# Single replacements in a nanobody designed against an Arthrobacter YlxR family protein

Target, a YlxR family protein from Arthrobacter: MQQRAPEAAPPQRTCIGCRRREDQAVLLRLAVEEIGGVATVVVDPVRRRPGRGAWMHHEPECVELAVKRHAFGRAFRAKVDSSAVVDQFRAHDEAATTAGPRHTNRPT

Starting nanobody (VHH): EVQLVESGGGLVQPGRSLTLSCAASGFTSPIPMMGWYRQAPGKQRELVAAIWGSIGGYADSVKGRFTISRDNAKNSIYLQMNSLRPEDTALYYCAALSGSRYGPNLYWGQGTQVTVSS

A model of the two together, with the target as the first chain:
Amino acid sequence: MQQRAPEAAPPQRTCIGCRRREDQAVLLRLAVEEIGGVATVVVDPVRRRPGRGAWMHHEPECVELAVKRHAFGRAFRAKVDSSAVVDQFRAHDEAATTAGPRHTNRPT
Amino acid sequence: EVQLVESGGGLVQPGRSLTLSCAASGFTSPIPMMGWYRQAPGKQRELVAAIWGSIGGYADSVKGRFTISRDNAKNSIYLQMNSLRPEDTALYYCAALSGSRYGPNLYWGQGTQVTVSS
């Protein structure tokens, strides 16, 4: 007797950082939004933003590979500003790698 | 062992508010993304809100009424639901995405019922 998983497999996507294929369920969707006239890469955690998506692991190594490989522009087939999303990954990673430090003060 | 425990559901009148809570335990590292799904009778489960780091996102049907927030010290997320409507009636599930290439990727709670009825 075997367990019964959902019959349709999730779509597979390629991480733009490390280039590995994954079920999209394990990847973060990125999209482009016009902010102040600039095509800007944004995180789309609910996968509802219209337009072309790019997909990436939640891992900090993958954002650094995407930067090194110029993957954002390639994935969106356009000149895009990825600086905000890169900063957000780096800030998120900093919190994760220092999980549990005791500090005297809360963030302001 | 990973567990997600939802609370805060109930019966409320239209126009009122509820706050759902989800406490995560058993994770060995911070969880990259957490969110809320809902499923009404006879409908497909839908993603309502998710939070990645400090960035929240919302389905169009709840934008402006619902707010997702996170308390890293308690390893918990919350869903503030304002201006509730009968169509918000559903079983609400907490979900967590570990981000791991291997092992379990998506974890689910048991759900908490929200019923909006006059």

The site combines a largely nonpolar patch (target Leu28, Val43, Pro45, Val46 and Phe89) with His58, Gln88 and His92, and extends to Val26 and Arg20. Numbering is sequential along each chain and follows no antibody scheme. Binding has not been measured, so every structure and outcome here is a computed prediction. Each candidate is compared with the reference, the best design up to that point.

## Trp52→Asp

Binder Trp52, in CDR2, lies against target Leu28, Val43, Gln88, Phe89 and His92 and hydrogen-bonds to His58. In summary, Trp52→Asp is a predicted setback. The candidate has no reliable placement on the target, probably because a short, charged side chain cannot cover this nonpolar surface and is costly to bury.

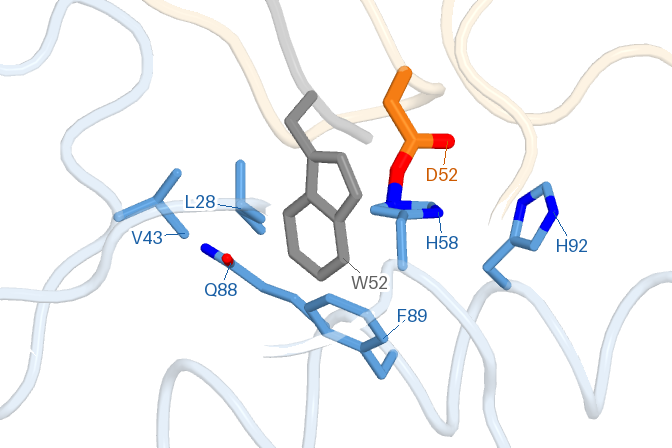
Trp52→Asp beside target Leu28, Val43, His58, Gln88, Phe89 and His92, with the old side chain gray, the new one orange and target residues blue. In every panel, a dashed line is a polar contact in that particular model; the text counts only contacts that most of the models share.

## Trp52→Phe

Phenylalanine puts a smaller ring in place of the same indole, which spans the target from Leu28 to His92. The replacement leaves predicted binding essentially as it was, and Trp52 stays. Phe52 contacts target Leu28, Val43, His58 and Phe89, but gives up Gln88, His92 and the hydrogen bond. A nonpolar ring over the core of the patch appears sufficient in this design.

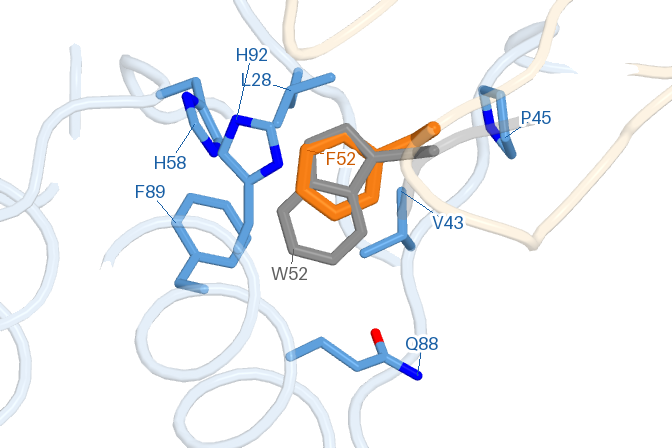
Trp52→Phe among target Leu28, Val43, Pro45, His58, Gln88, Phe89 and His92.

## Ala50→Phe

Ala50, in CDR2, rests its methyl group on target Pro45. Introduced into this binder, Ala50→Phe is a setback for modelled binding. No dependable bound arrangement emerges, which suggests that the chains approach too closely here to admit a phenyl ring.

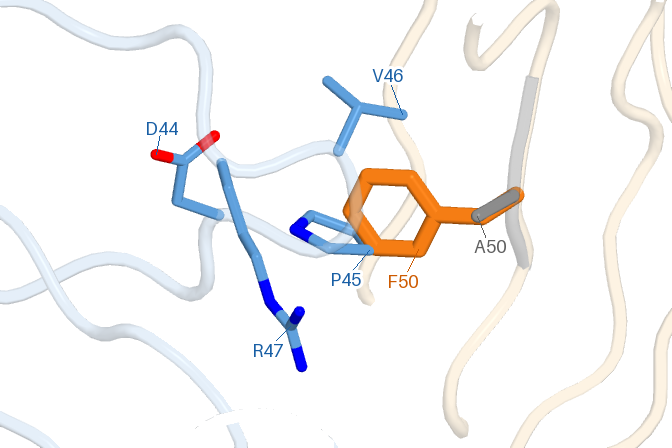
Ala50→Phe laid onto the reference pose, with target Asp44, Pro45, Val46 and Arg47.

## Tyr58→Trp

Binder Tyr58, in CDR2, only grazes target Val46. The computed result for Tyr58→Trp is a neutral change, and it is not kept. Trp58 makes the same marginal contact, so the larger ring seems to find no more surface to cover.

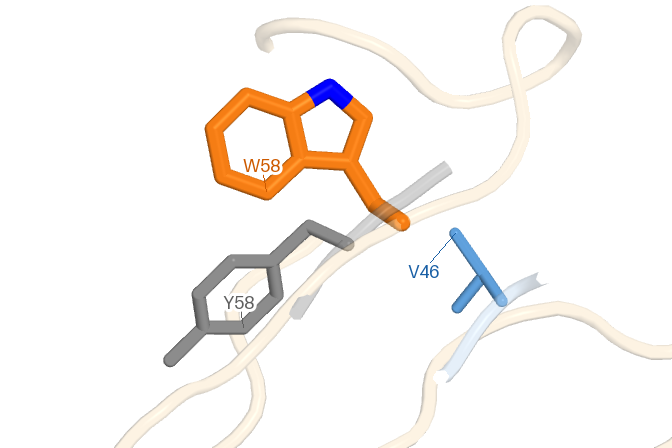
Tyr58→Trp near target Val46.

## Ile55→Val

Ile55, in CDR2, sits against target Val43 and Gln88. Shortening it to valine leaves expected binding about where it was, and the reference is unchanged. The binder shifts, bringing Val55 onto target Pro45 and giving binder Ser100 a backbone hydrogen bond with target Glu59. The new contacts may offset those lost.

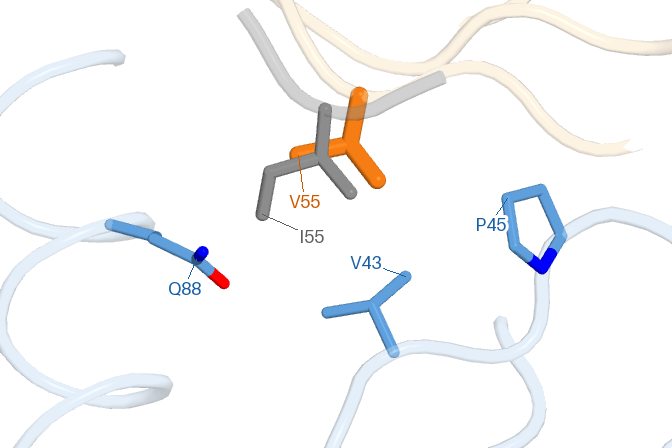
Ile55→Val with target Val43, Pro45 and Gln88.

## Gly57→Met

Gly57, in CDR2, brushes target Pro45 and Val46. Placed here, methionine is a setback for predicted binding. The complex no longer has a well-defined pose. There may be too little room for a side chain, or the loop may need the backbone freedom of glycine.

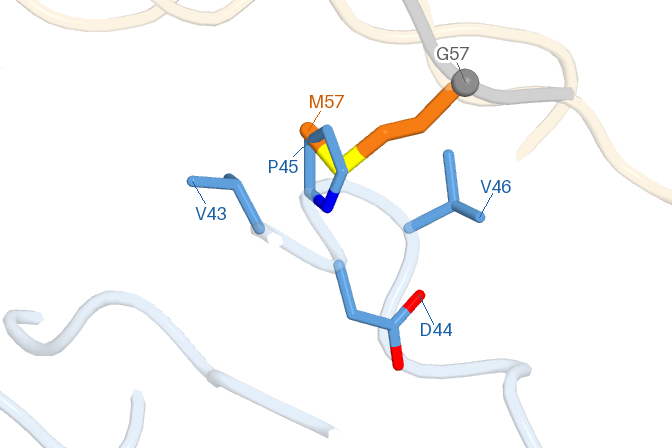
Gly57→Met laid onto the reference pose, with target Val43, Asp44, Pro45 and Val46.

## Arg101→Ile

Binder Arg101, in CDR3, lies against target Arg20, placing two positive charges close together. Overall, Arg101→Ile is a neutral change in the prediction and is not retained. In a shifted pose, Ile101 meets target His57, and binder Pro104 takes over from Asn105 on target Val26. The like-charge pairing seems to impose little net cost.

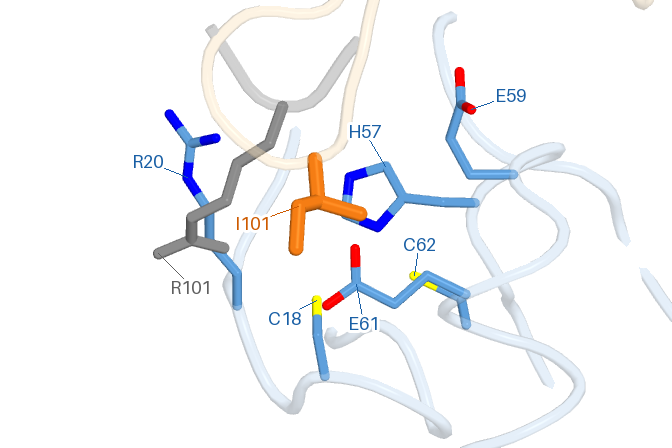
Arg101→Ile, with the reference laid onto the new pose beside target Cys18, Arg20, His57, Glu59, Glu61 and Cys62.

## Arg101→Asn

Here a short polar residue replaces the arginine next to target Arg20. Its effect is to leave modelled binding much as it was, so the starting design remains the reference. The pose moves, Asn101 has no consistent partner, and binder Asn105 leaves target Val26. The interface apparently depends little on this side chain.

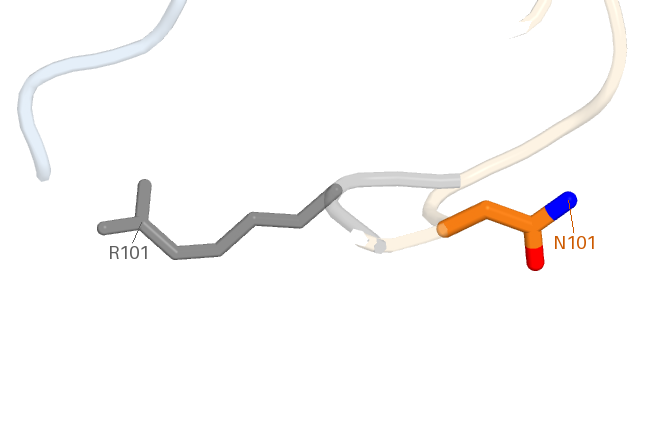
Arg101→Asn, with the reference laid onto the new pose and no target residue near enough to draw.

## Ala59→Gly

Binder Ala59, in CDR2, makes only glancing contact with target Arg48. In this binder, Ala59→Gly is neutral for predicted binding and is not carried forward. Gly59 is equally peripheral. Binder Ile55 loses target Val43 and Gln88 while binder Arg101 moves away from the charge of target Arg20, changes that may be minor or may cancel.

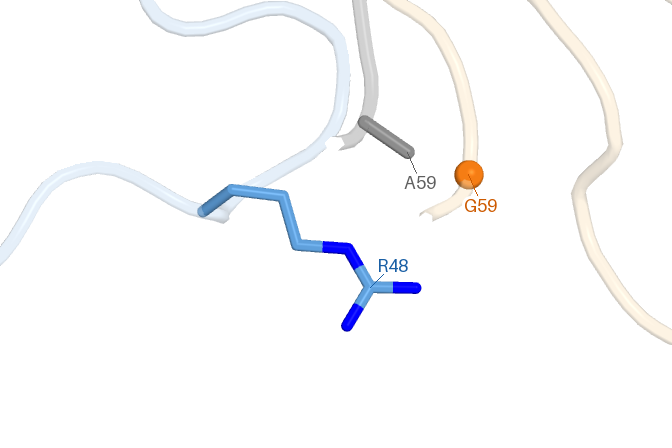
Ala59→Gly near target Arg48.

## Tyr58→Glu

An acidic side chain replaces the tyrosine that skims target Val46. In summary, Tyr58→Glu is a predicted improvement, and this candidate becomes the reference.

Glu58 touches target Val46 and Arg48 only lightly, so its own contacts do not explain the gain. Elsewhere, binder Trp52 settles against target His58, binder Ser100 gains a backbone hydrogen bond with target Glu59, and binder Lys63 approaches the like charge of target Arg48. Removing a bulky aromatic ring may let the binder seat a little differently.

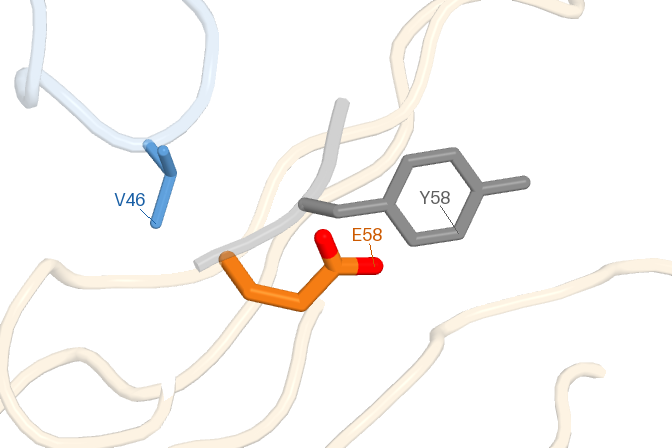
Tyr58→Glu near target Val46.

## Trp52→Asp with Glu58 present

In the new reference, Trp52 contacts target Leu28, Val43, His58, Gln88 and Phe89 and keeps its hydrogen bond to His58. Trp52→Asp greatly reduces predicted binding. Again no reliable pose is found, suggesting that the benefit of Glu58 cannot make up for a charge in place of the ring.

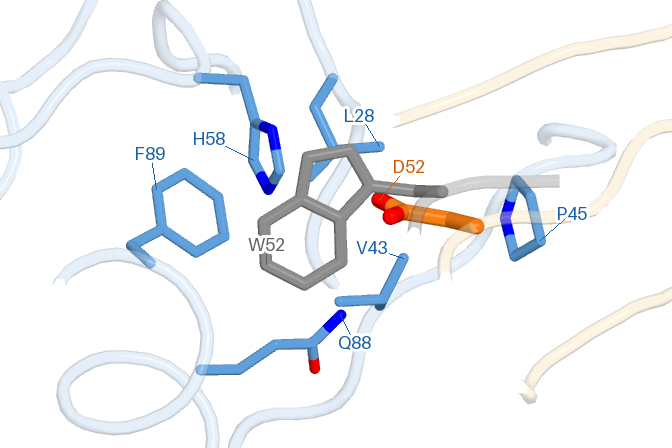
Trp52→Asp with target Leu28, Val43, Pro45, His58, Gln88 and Phe89.

## Gly53→Tyr

Gly53, beside Trp52 in CDR2, has no persistent contact with the target. Introduced here, tyrosine is an improvement for computed binding and joins Glu58 in the reference.

Tyr53 lies against target His92. Binder Trp52 trades its packing against target His58 for Pro45 while keeping its hydrogen bond, and the bond between binder Ser100 and target Glu59 is lost. The likely benefit is that the ring covers helical surface that glycine cannot reach.

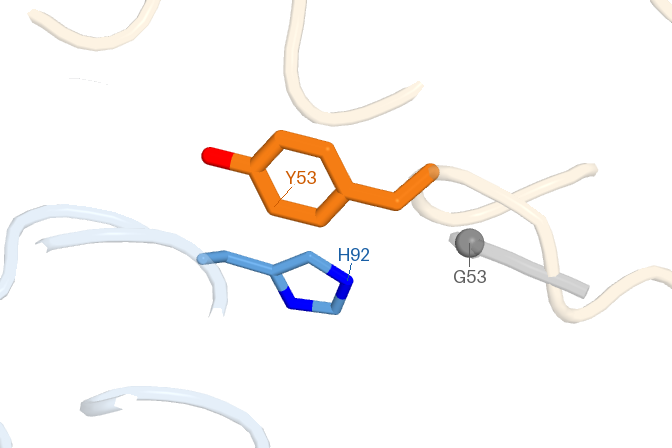
Gly53→Tyr beside target His92.

## Trp52→Tyr

Trp52 now covers target Leu28, Val43, Pro45, Gln88, Phe89 and His92 and hydrogen-bonds to His58. The predicted result for Trp52→Tyr is a setback.

Tyr52 also bonds to His58, but it misses Gln88 and His92, and the pose shifts so that binder Met33 and Leu97 leave target His58. Since phenylalanine is tolerated in the starting design, ring size alone is an unlikely cause. Accommodating the hydroxyl may displace the binder, although the two replacements are made in different backgrounds.

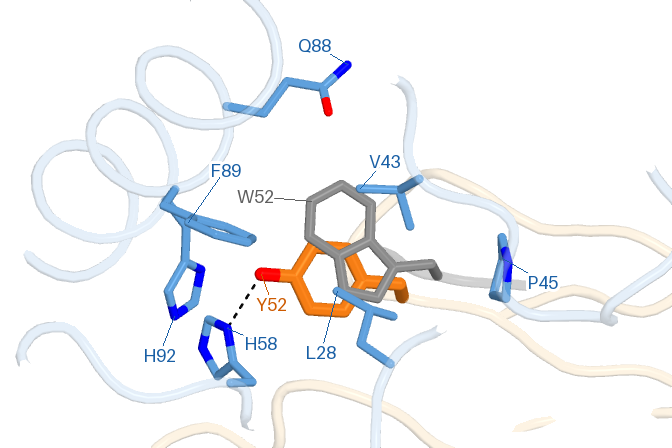
Trp52→Tyr among target Leu28, Val43, Pro45, His58, Gln88, Phe89 and His92.

## Trp52→Ala

Alanine leaves a methyl group where the indole meets the target's nonpolar patch and His58. This replacement sharply reduces expected binding. Ala52 scarcely reaches target Val43 and Pro45. In the shifted pose, binder Tyr53 moves onto target Leu28 and Phe89, binder Met33 and Leu97 lose target His58, and binder Asp60 loses a salt bridge with target Arg48. The neighboring tyrosine seems unable to stand in for the missing ring.

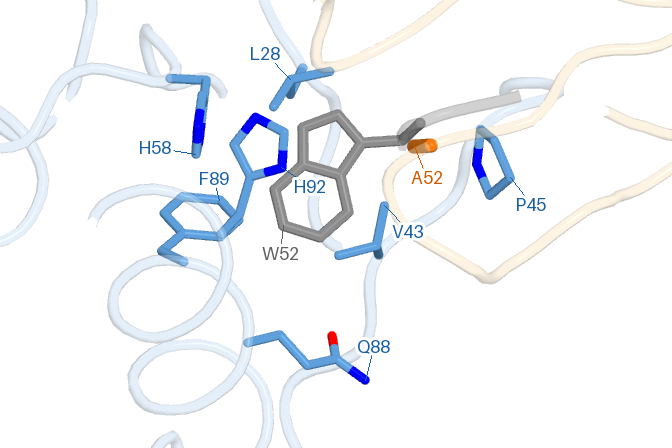
Trp52→Ala among target Leu28, Val43, Pro45, His58, Gln88, Phe89 and His92.

## Arg101→Tyr

In this reference, Arg101 forms salt bridges with target Glu59 and Glu61 and lies against His57, Glu59 and Cys62. It also makes backbone hydrogen bonds with target Glu59 and Arg20, whose charge remains close. In this setting, Arg101→Tyr is neutral for modelled binding, and arginine stays.

Tyr101 instead reaches the target's C-terminus, touching Pro107 and hydrogen-bonding to the backbone of Thr108. As with isoleucine and asparagine, the result suggests that arginine adds little net benefit, perhaps because water competes for its polar partners.

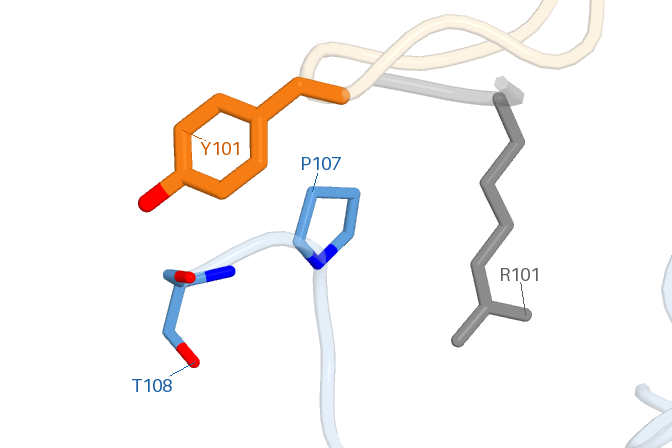
Arg101→Tyr, with the reference laid onto the new pose beside target Pro107 and Thr108.

## Met33→Trp

Met33, in CDR1, contacts target Pro45 and His58. Overall, Met33→Trp is a predicted improvement, and it enters the reference.

Trp33 keeps both contacts and adds a hydrogen bond to the backbone of Pro45. In CDR3, Tyr102 meets target Arg20, Pro104 meets target Glu22 and Val26, and Asn105 leaves Val26. Binder Arg101 also loses its like-charge pairing with target Arg20. The indole probably suits this position by combining a broad, rigid face with an NH donor that methionine lacks, though the CDR3 adjustments may contribute.

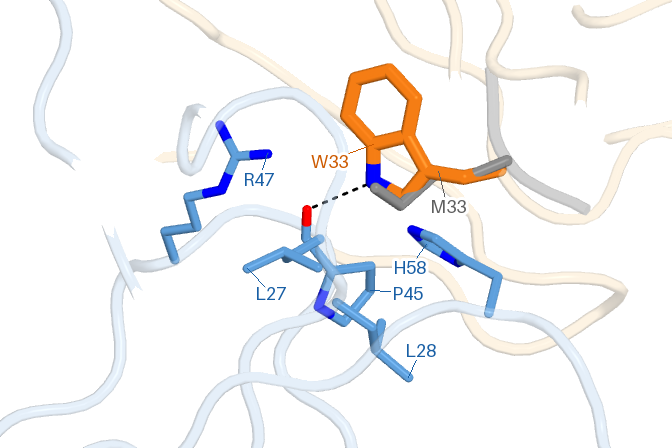
Met33→Trp with target Leu27, Leu28, Pro45, Arg47 and His58.

## Glu58→Leu

Binder Glu58 sits just within reach of target Val46 and Arg48. Glu58→Leu leaves predicted binding essentially unchanged, so glutamate is kept. Leu58 grazes Val46, while target Arg48 gains a salt bridge with binder Glu46, a backbone hydrogen bond with binder Leu47 and contact with binder Ala59. Because leucine does about as well, the earlier gain at position 58 more plausibly reflects loss of the aromatic ring than addition of a charge.

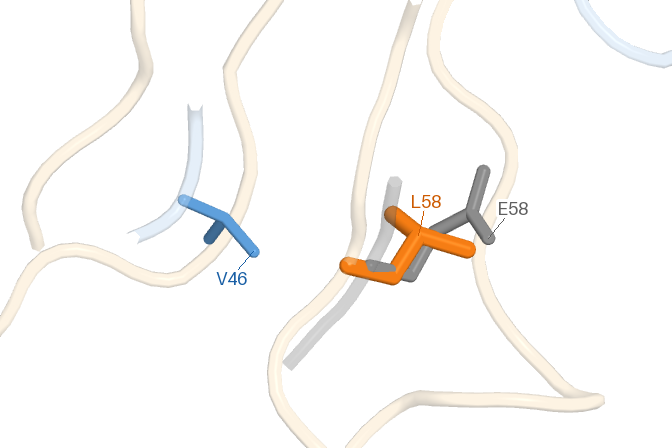
Glu58→Leu near target Val46.

## Met33→Trp + Gly53→Tyr + Tyr58→Glu

The best design carries these three replacements and is predicted to bind far better than the starting nanobody.

Final sequence: EVQLVESGGGLVQPGRSLTLSCAASGFTSPIPWMGWYRQAPGKQRELVAAIWYSIGGEADSVKGRFTISRDNAKNSIYLQMNSLRPEDTALYYCAALSGSRYGPNLYWGQGTQVTVSS

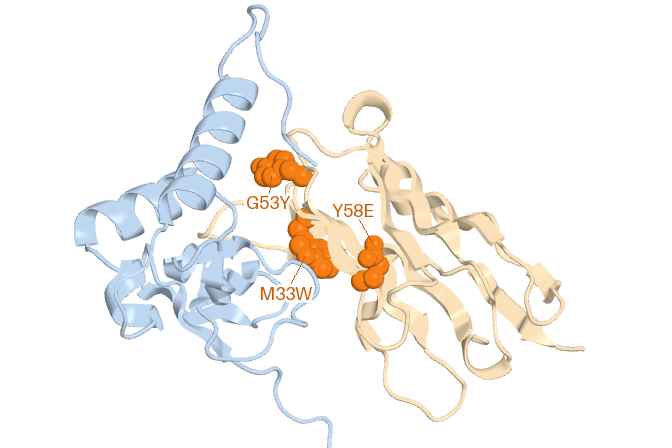
The whole final complex, with the target pale blue, the binder pale orange and the side chains of Trp33, Tyr53 and Glu58 as orange spheres.

## What the target favors in a binder

The predictions favor an interface built on aromatic side chains in CDR1 and CDR2. Binder position 52 needs a large nonpolar ring over target Leu28, Val43 and Phe89. Tryptophan serves and phenylalanine matches it in the starting design, whereas tyrosine, alanine and aspartate are disfavored. Tryptophan at binder position 33 covers target Pro45 and His58 and bonds to the target backbone, and tyrosine at 53 adds contact with target His92.

At the margin, binder position 58 fares better with glutamate or leucine than with an aromatic residue. Binder position 101 accepts varied chemistry despite its extensive contacts, and positions 55 and 59 tolerate slightly smaller residues. The predictions favor keeping binder Ala50 and Gly57 small, and avoiding bulky side chains where these positions face target Pro45 and Val46.